# Nanobody interface design against a protein adenylyltransferase

The target was a protein adenylyltransferase from Euryarchaeota.

Target sequence: MIQKTQALKPKSSNNKKQIAIDFANSLNNLEIEKIILFGSVARGEDNEDSDIDILIVTFNIGDDLKIEDEIYGKTFDILLKTGEYLSVKMIDSEHYKQYINFSFYKNIEKDGILIG

Starting nanobody, numbered sequentially along the chain: EVQLLESGGGEVQPGGSLRLSCAASGFTFSSYAMSWYRQAPGKQREWVSTIRRSGSTYYAESVKGRFTISRDNAKNTLYLQMSSLRAEDTAVYYCAKDDTIGATRSESDFSWGQGTLVTVKP

Folding the sequences together gives this model.
Amino acid sequence: MIQKTQALKPKSSNNKKQIAIDFANSLNNLEIEKIILFGSVARGEDNEDSDIDILIVTFNIGDDLKIEDEIYGKTFDILLKTGEYLSVKMIDSEHYKQYINFSFYKNIEKDGILIG
Amino acid sequence: EVQLLESGGGEVQPGGSLRLSCAASGFTFSSYAMSWYRQAPGKQREWVSTIRRSGSTYYAESVKGRFTISRDNAKNTLYLQMSSLRAEDTAVYYCAKDDTIGATRSESDFSWGQGTLVTVKP
């Protein structure tokens, strides 16, 4: 399709997805297994007031306060620069595998978009 | 069961100060970020400030330099020291147990208190 469908307001949905991708790329120096965009932005059902929902799966059990603070700092920088709120959750790979059948993680596996 | 009980709200004149408290129970307080949100009449609830379990603090631009968030893990209590209050700070202030990394409008994973009203006279 050469021509875009004009029924949607692309700035809200497309801008939020791109922000999520840029955020994921900024984390390349961390021990992260994968980064998943989920929720309304991933489903294309977001509005201007929707948060950008992100799950980070780490290789190790994440009790490192410094790493959490680094990630939070990057989300805060994005808030200041763009006005967009990122709702980030973290889980280590071992717990992610244990919990994959719970409804929250099942929905992420169904509707999530791998972005890092 | 998670319980969050805000207190310390009231009426103040512009330029005045208030200290809000939030007594927390039903969870390991020191293991979570804690946040303040506020809601003015007819408006959406907005993020005000977060303190991470590391002690790191973050503020919305509208309150930076005027509000100070703090926590006392031994007393399971979150605080918000508000100074240089303005009419636009009038709102119900809510304490939140924050299960995310980031400032968020999303309420799906938070536990909330009942709120405490702050009124700054015009």

All structures and outcomes here were computed predictions, not laboratory measurements.

## CDR2 and the target's helical face

The first design, Arg53Leu + Ser106Gly, was computed to be unfavorable against the starting nanobody, which served as the baseline. Arg53 in CDR2 had formed salt bridges with target Asp63 and Glu68 and rested against Leu65, while Ser106 in CDR3 had only grazed target Asp51. The variant could not be placed reliably. Losing a positive charge beside an acidic patch was a plausible cost, though the substitutions were not tested separately.

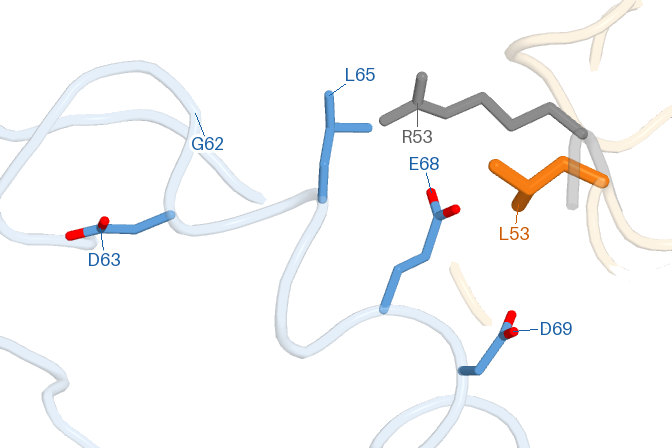
Arg53Leu near target Asp63, Leu65 and Glu68, with the old side chain gray, the new one orange and target residues blue. Dashes in these pictures mark polar contacts in a single prediction; the description keeps to bonds found in a majority of the models.

Arg52Trp + Tyr59Val was also computed to be unfavorable. In CDR2, Arg52 had paired with target Glu68 and lain against Tyr72, whereas binder Tyr59 had hardly reached target Phe76. No dependable pose emerged, but tryptophan could not have preserved the salt bridge.

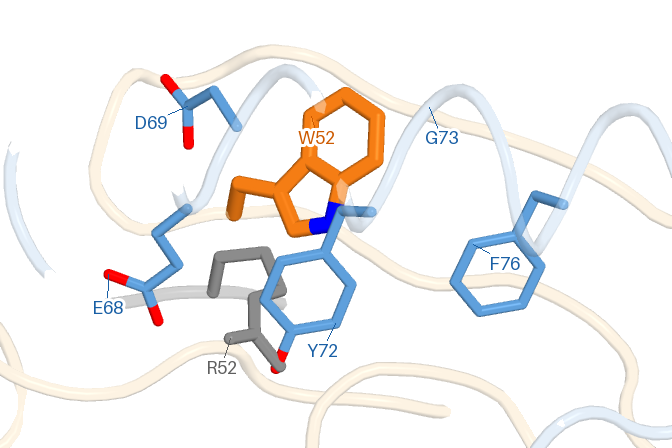
Arg52Trp beside target Glu68, Asp69, Tyr72 and Phe76.

The prediction for Tyr58Val + Ala103Val was unfavorable. Binder Tyr58 had leaned on the target's Tyr72 and Phe76, and binder Ala103 on target Tyr85. The new arrangement was uncertain. Valine may have been too short to replace the aromatic ring at 58, too bulky for the alanine's place at 103, or both.

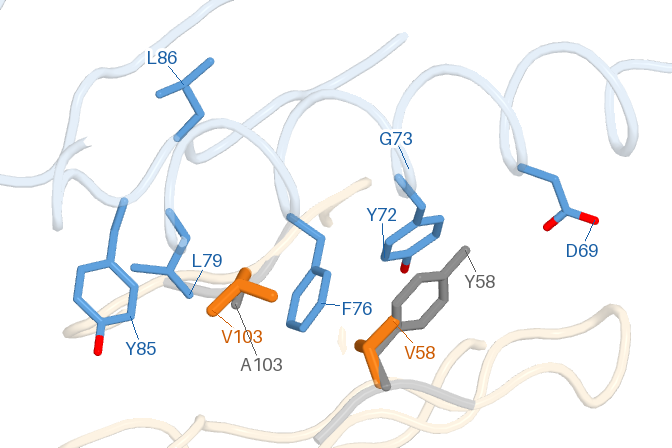
Tyr58Val + Ala103Val with target Tyr72, Phe76, Tyr85 and Leu86.

Arg53Met + Gly102Trp was computed to be unfavorable, and its binding mode was unresolved. Methionine kept a long side chain but removed the charge that had paired with target Asp63 and Glu68. Binder Gly102 had lightly touched target Tyr72, Thr75 and Leu86, where there may have been little room for an indole ring.

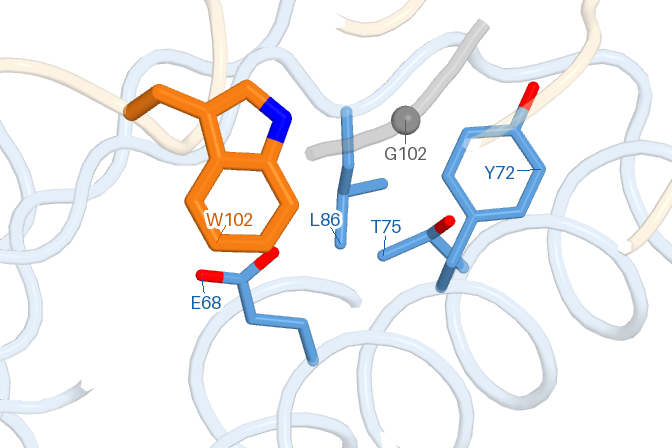
Gly102Trp laid onto the baseline pose, near target Tyr72, Thr75 and Leu86.

## The edges of the interface

Combining Tyr59Leu + Ser106Glu gave an unfavorable prediction. The original residues had only brushed target Phe76 and Asp51, respectively, and the variant had no trustworthy pose, so contacts explained little. Repulsion between the new glutamate and target Asp51 was one possibility.

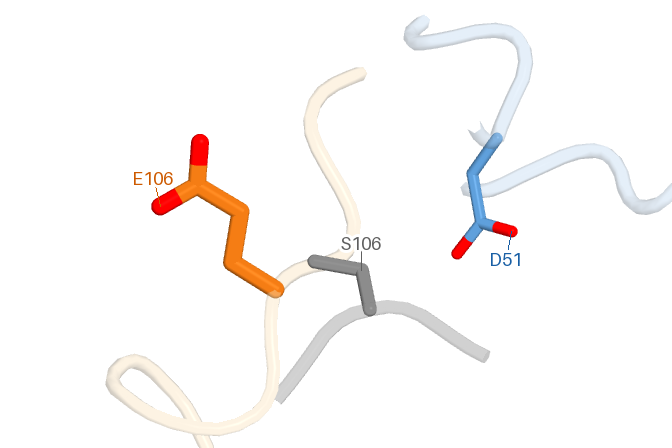
Ser106Glu overlaid on the baseline pose beside target Asp51.

Tyr59Trp + Gly102Asn was computed to be unfavorable. Neither original residue had made substantial contact, and the new complex was poorly defined. Glycine allows backbone angles that other residues tolerate less well, so binder position 102 may have mattered for the shape of CDR3.

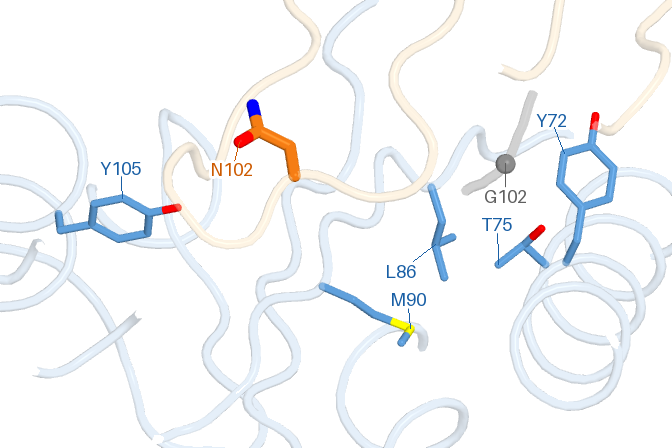
Gly102Asn placed on the baseline pose, with target Tyr72, Thr75 and Leu86.

## CDR3 and the target's strands

For Tyr58Arg + Asp109Phe, the computed outcome was unfavorable, leaving the starting nanobody as the baseline. The design removed both the ring that had met target Tyr72 and Phe76 and the carboxylate that had formed a salt bridge with target Lys89. It yielded no reliable pose, and the cost could not be assigned to either substitution.

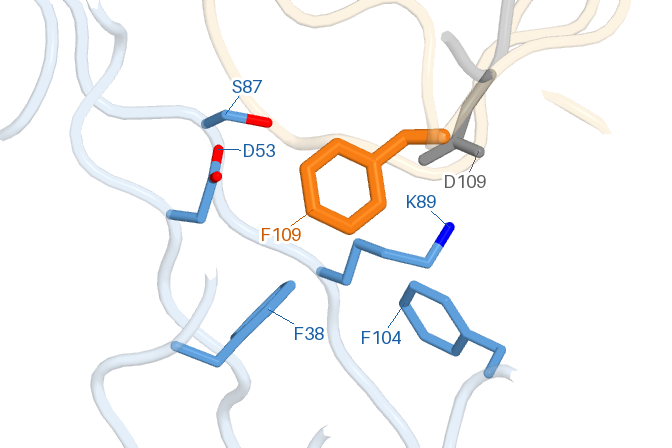
Asp109Phe among target Phe38, Asp53, Lys89 and Phe104.

Thr100Val + Thr104Ser was computed to be strongly favorable and became the baseline. Binder Thr100 had only skimmed target Ser87, Val88 and Lys89, whereas the similarly sized but nonpolar valine settled against Lys89. Binder position 104 exchanged packing against target Ser87 for a hydrogen bond to Asp51.

Elsewhere, binder Ala103 gained a backbone-to-backbone hydrogen bond with target Leu86, and framework Trp47 gained a backbone hydrogen bond to target Tyr85. Together, the two modest substitutions may have let CDR3 sit more closely along the target's strand. One apparent drawback was that binder Asp109 now lay near the like charge of target Asp51.

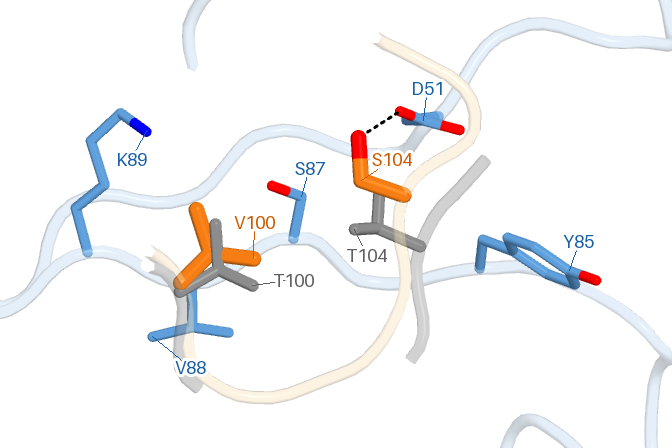
Thr100Val + Thr104Ser with target Asp51, Ser87, Val88 and Lys89.

On this baseline, Asp109Phe + Phe110Leu was computed to be favorable, and both substitutions were carried forward. Binder Asp109 had bonded to target Ser87 and Lys89 but sat close to the negative Asp51 and Asp53. Phenylalanine instead nestled against target Phe38, Lys89 and Phe104. Binder Val100 also gained contact with target Val88, and binder Ala103 a backbone hydrogen bond to target Ser87.

Aromatic packing and relief of repulsion plausibly outweighed the lost salt bridge. Binder position 110 had no stable contact before or after, although an indirect contribution remained possible. Asp109Phe had earlier appeared in an unfavorable pair, a reminder that a pair's outcome need not apply to each member.

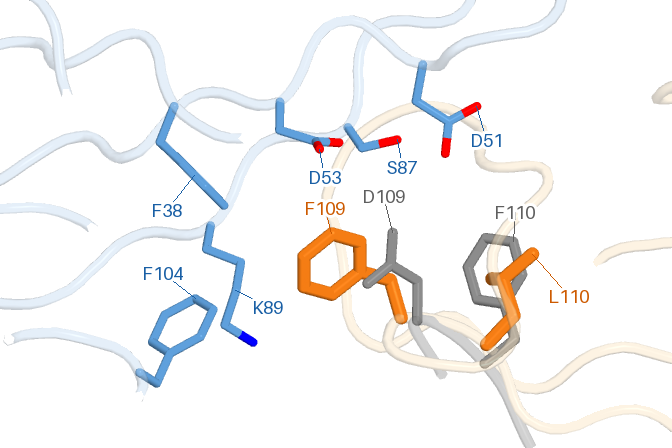
Asp109Phe + Phe110Leu with target Phe38, Asp51, Asp53, Lys89 and Phe104.

Gly102Asp + Ala103Tyr was computed to be strongly unfavorable. Binder Ala103 had rested on target Tyr85 while its backbone bonded to Leu86 and Ser87. The variant could not be positioned with confidence, but enlarging two adjacent small residues may have prevented that close approach to the strand.

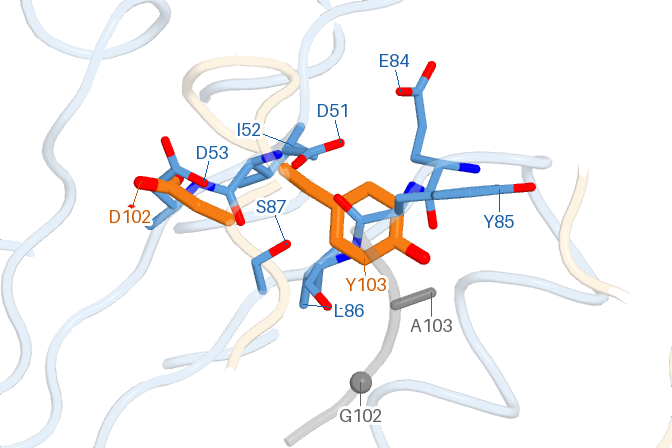
Gly102Asp + Ala103Tyr laid onto the baseline pose, near target Asp51, Tyr85, Leu86 and Ser87.

The prediction for Ile101Val + Phe109Lys was strongly unfavorable. Valine kept binder Ile101's backbone bond to target Val88 and its contacts with Glu68, Ile71 and Tyr72, but no longer reached Met90. Lysine formed salt bridges with target Asp51 and Asp53 in place of the packing against Phe38, Lys89 and Phe104. Binder Thr50 and Arg53 also lost contact with target Tyr72 and Leu65, respectively. The new charge pairs apparently could not compensate for the lost nonpolar contact.

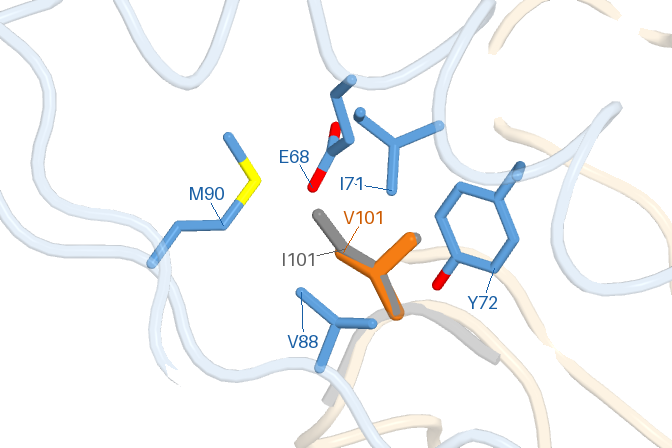
Ile101Val among target Glu68, Ile71, Tyr72, Val88 and Met90.

## The target's acidic loop and helical face

Tyr59Arg + Ser106Glu was computed to be unfavorable. Arginine merely brushed target Leu80, while glutamate put a negative charge beside target Asp51 and Asp53, making repulsion a likely contributor. CDR2 contacts shifted too: Thr50 left target Tyr72 for Phe76, binder Arg53 lost target Leu65, and binder Arg52 gained packing against target Asp69.

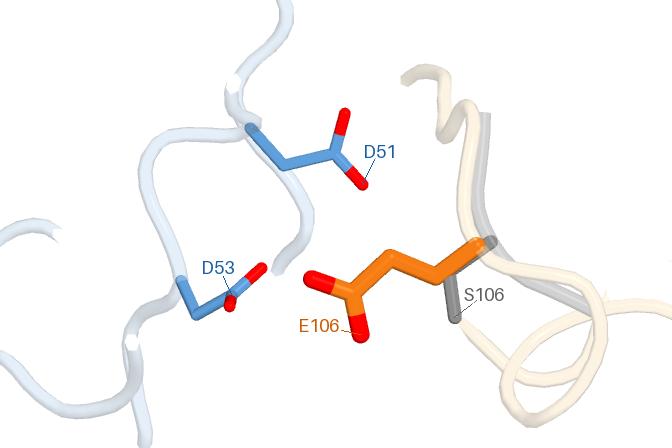
Ser106Glu beside target Asp51 and Asp53.

With Ser54Ala + Ser104Phe, the computed change was strongly unfavorable. Alanine lost binder Ser54's contact with target Leu65 and its hydrogen bond to Asp69. Phenylalanine gave up the bond to target Asp51 and lay instead against Tyr72, Thr75, Phe76 and Leu79 on the helix.

New interactions included a salt bridge from binder Arg53 to target Asp64, but framework Gln44 lost its bond to target Asp49, and framework Trp47 lost its packing against target Leu79 and its bond to Tyr85. The added aromatic contact seemed to come at the expense of the wider fit.

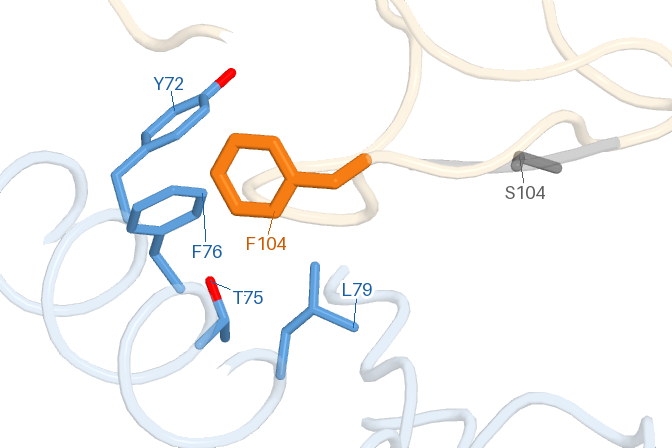
Ser104Phe with target Tyr72, Thr75, Phe76 and Leu79, the old binder laid onto the new pose.

Tyr59Trp + Arg105Ser was computed to be strongly unfavorable. Binder Arg105 had lain against target Asp49 and Tyr85 and hydrogen-bonded to the backbone of Asp49. Serine was probably too short to do the same, though the pose was unresolved and the bulky tryptophan may also have contributed.

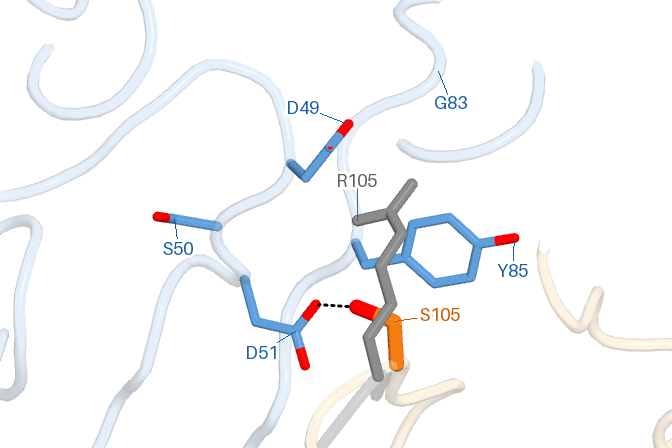
Arg105Ser near target Asp49, Ser50, Asp51 and Tyr85.

Gly102His + Ser104His likewise gave a strongly unfavorable prediction. Binder Ser104 had bonded to target Asp51, and binder Gly102 had lain between two residues that paired with the target's strand. No credible pose was obtained, but two imidazole rings may have crowded this compact stretch.

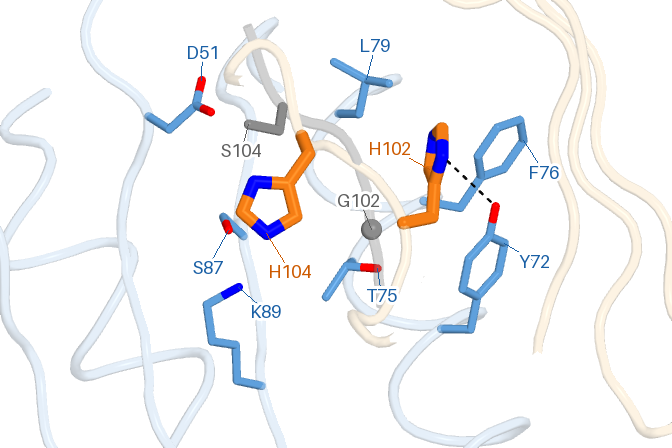
Gly102His + Ser104His with target Asp51, Tyr72, Thr75 and Ser87.

Arg53Asn + Arg105Met was computed to be strongly unfavorable. Asparagine made no lasting contact where arginine had engaged target Leu65 and Glu68. Methionine kept the contact with target Tyr85 and the backbone bond to Asp51 but lost Asp49. Binder Ser54 also lost its bond to target Asp69, and binder Thr50 moved from target Tyr72 to Phe76. Removing two positive charges probably made the binder a poorer match for both acidic patches.

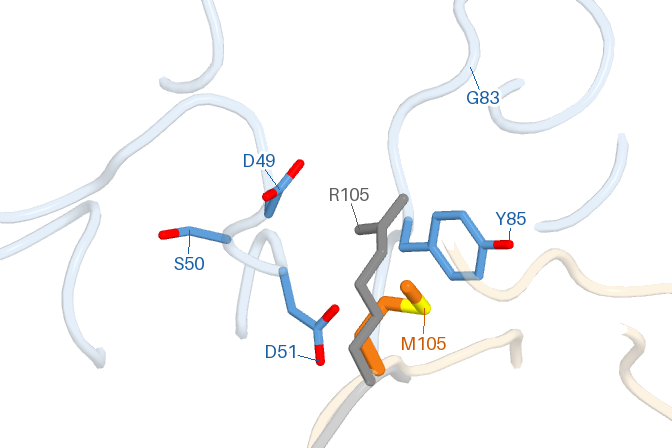
Arg105Met beside target Asp49, Asp51 and Tyr85.

The computed effect of Thr50Met + Ser54Leu was strongly unfavorable. Methionine touched target Tyr72 and Phe76 but lacked threonine's hydrogen bond to Tyr72. Leucine found no stable partner where serine had bonded to target Asp69. Binder Arg53 and Ile101 also lost packing against target Leu65 and Glu68, respectively. Small hydroxyl side chains appeared to suit this face better than the larger nonpolar pair.

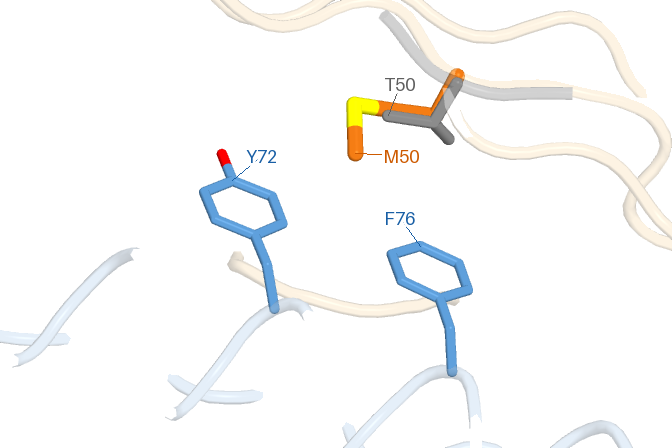
Thr50Met against target Tyr72 and Phe76.

## The whole interface

The best design overall carried Thr100Val + Thr104Ser + Asp109Phe + Phe110Leu. It was computed to be strongly favorable relative to the start, and its interface was predicted with confidence.

Final sequence: EVQLLESGGGEVQPGGSLRLSCAASGFTFSSYAMSWYRQAPGKQREWVSTIRRSGSTYYAESVKGRFTISRDNAKNTLYLQMSSLRAEDTAVYYCAKDDVIGASRSESFLSWGQGTLVTVKP

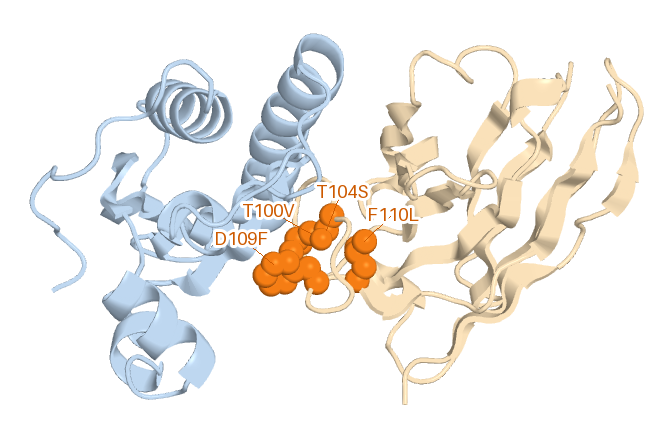
The whole final complex, with the target pale blue, the binder pale orange and side chains that differ from the start as orange spheres.

## What this target wants from a binder

The predictions favored a CDR3 lying along the target's strand, with backbone bonds from binder Ile101 and Ala103 to target Val88 and Leu86. The preferred loop had nonpolar Val100 and Ile101, small residues at 102 to 104, and an aromatic Phe109 against target Phe38, Lys89 and Phe104. Binder Ser104 and Arg105 supplied hydrogen bonds to the acidic loop at target Asp51 and Asp49.

On the helical face, the predictions favored binder Arg52 and Arg53 opposite target Glu68 and Asp69, small hydroxyl residues at binder 50 and 54, and binder Trp47 and Tyr58 covering the patch around target Phe76.

Designs fared worse in prediction when they removed the interface arginines, enlarged binder positions 102 to 104, placed glutamate at 106, or gave up those hydroxyls and aromatic contacts. Every design that replaced binder Tyr59 was also unfavorable, which its slight contact did not explain. Because all substitutions came in pairs, these preferences for individual positions remained inferences.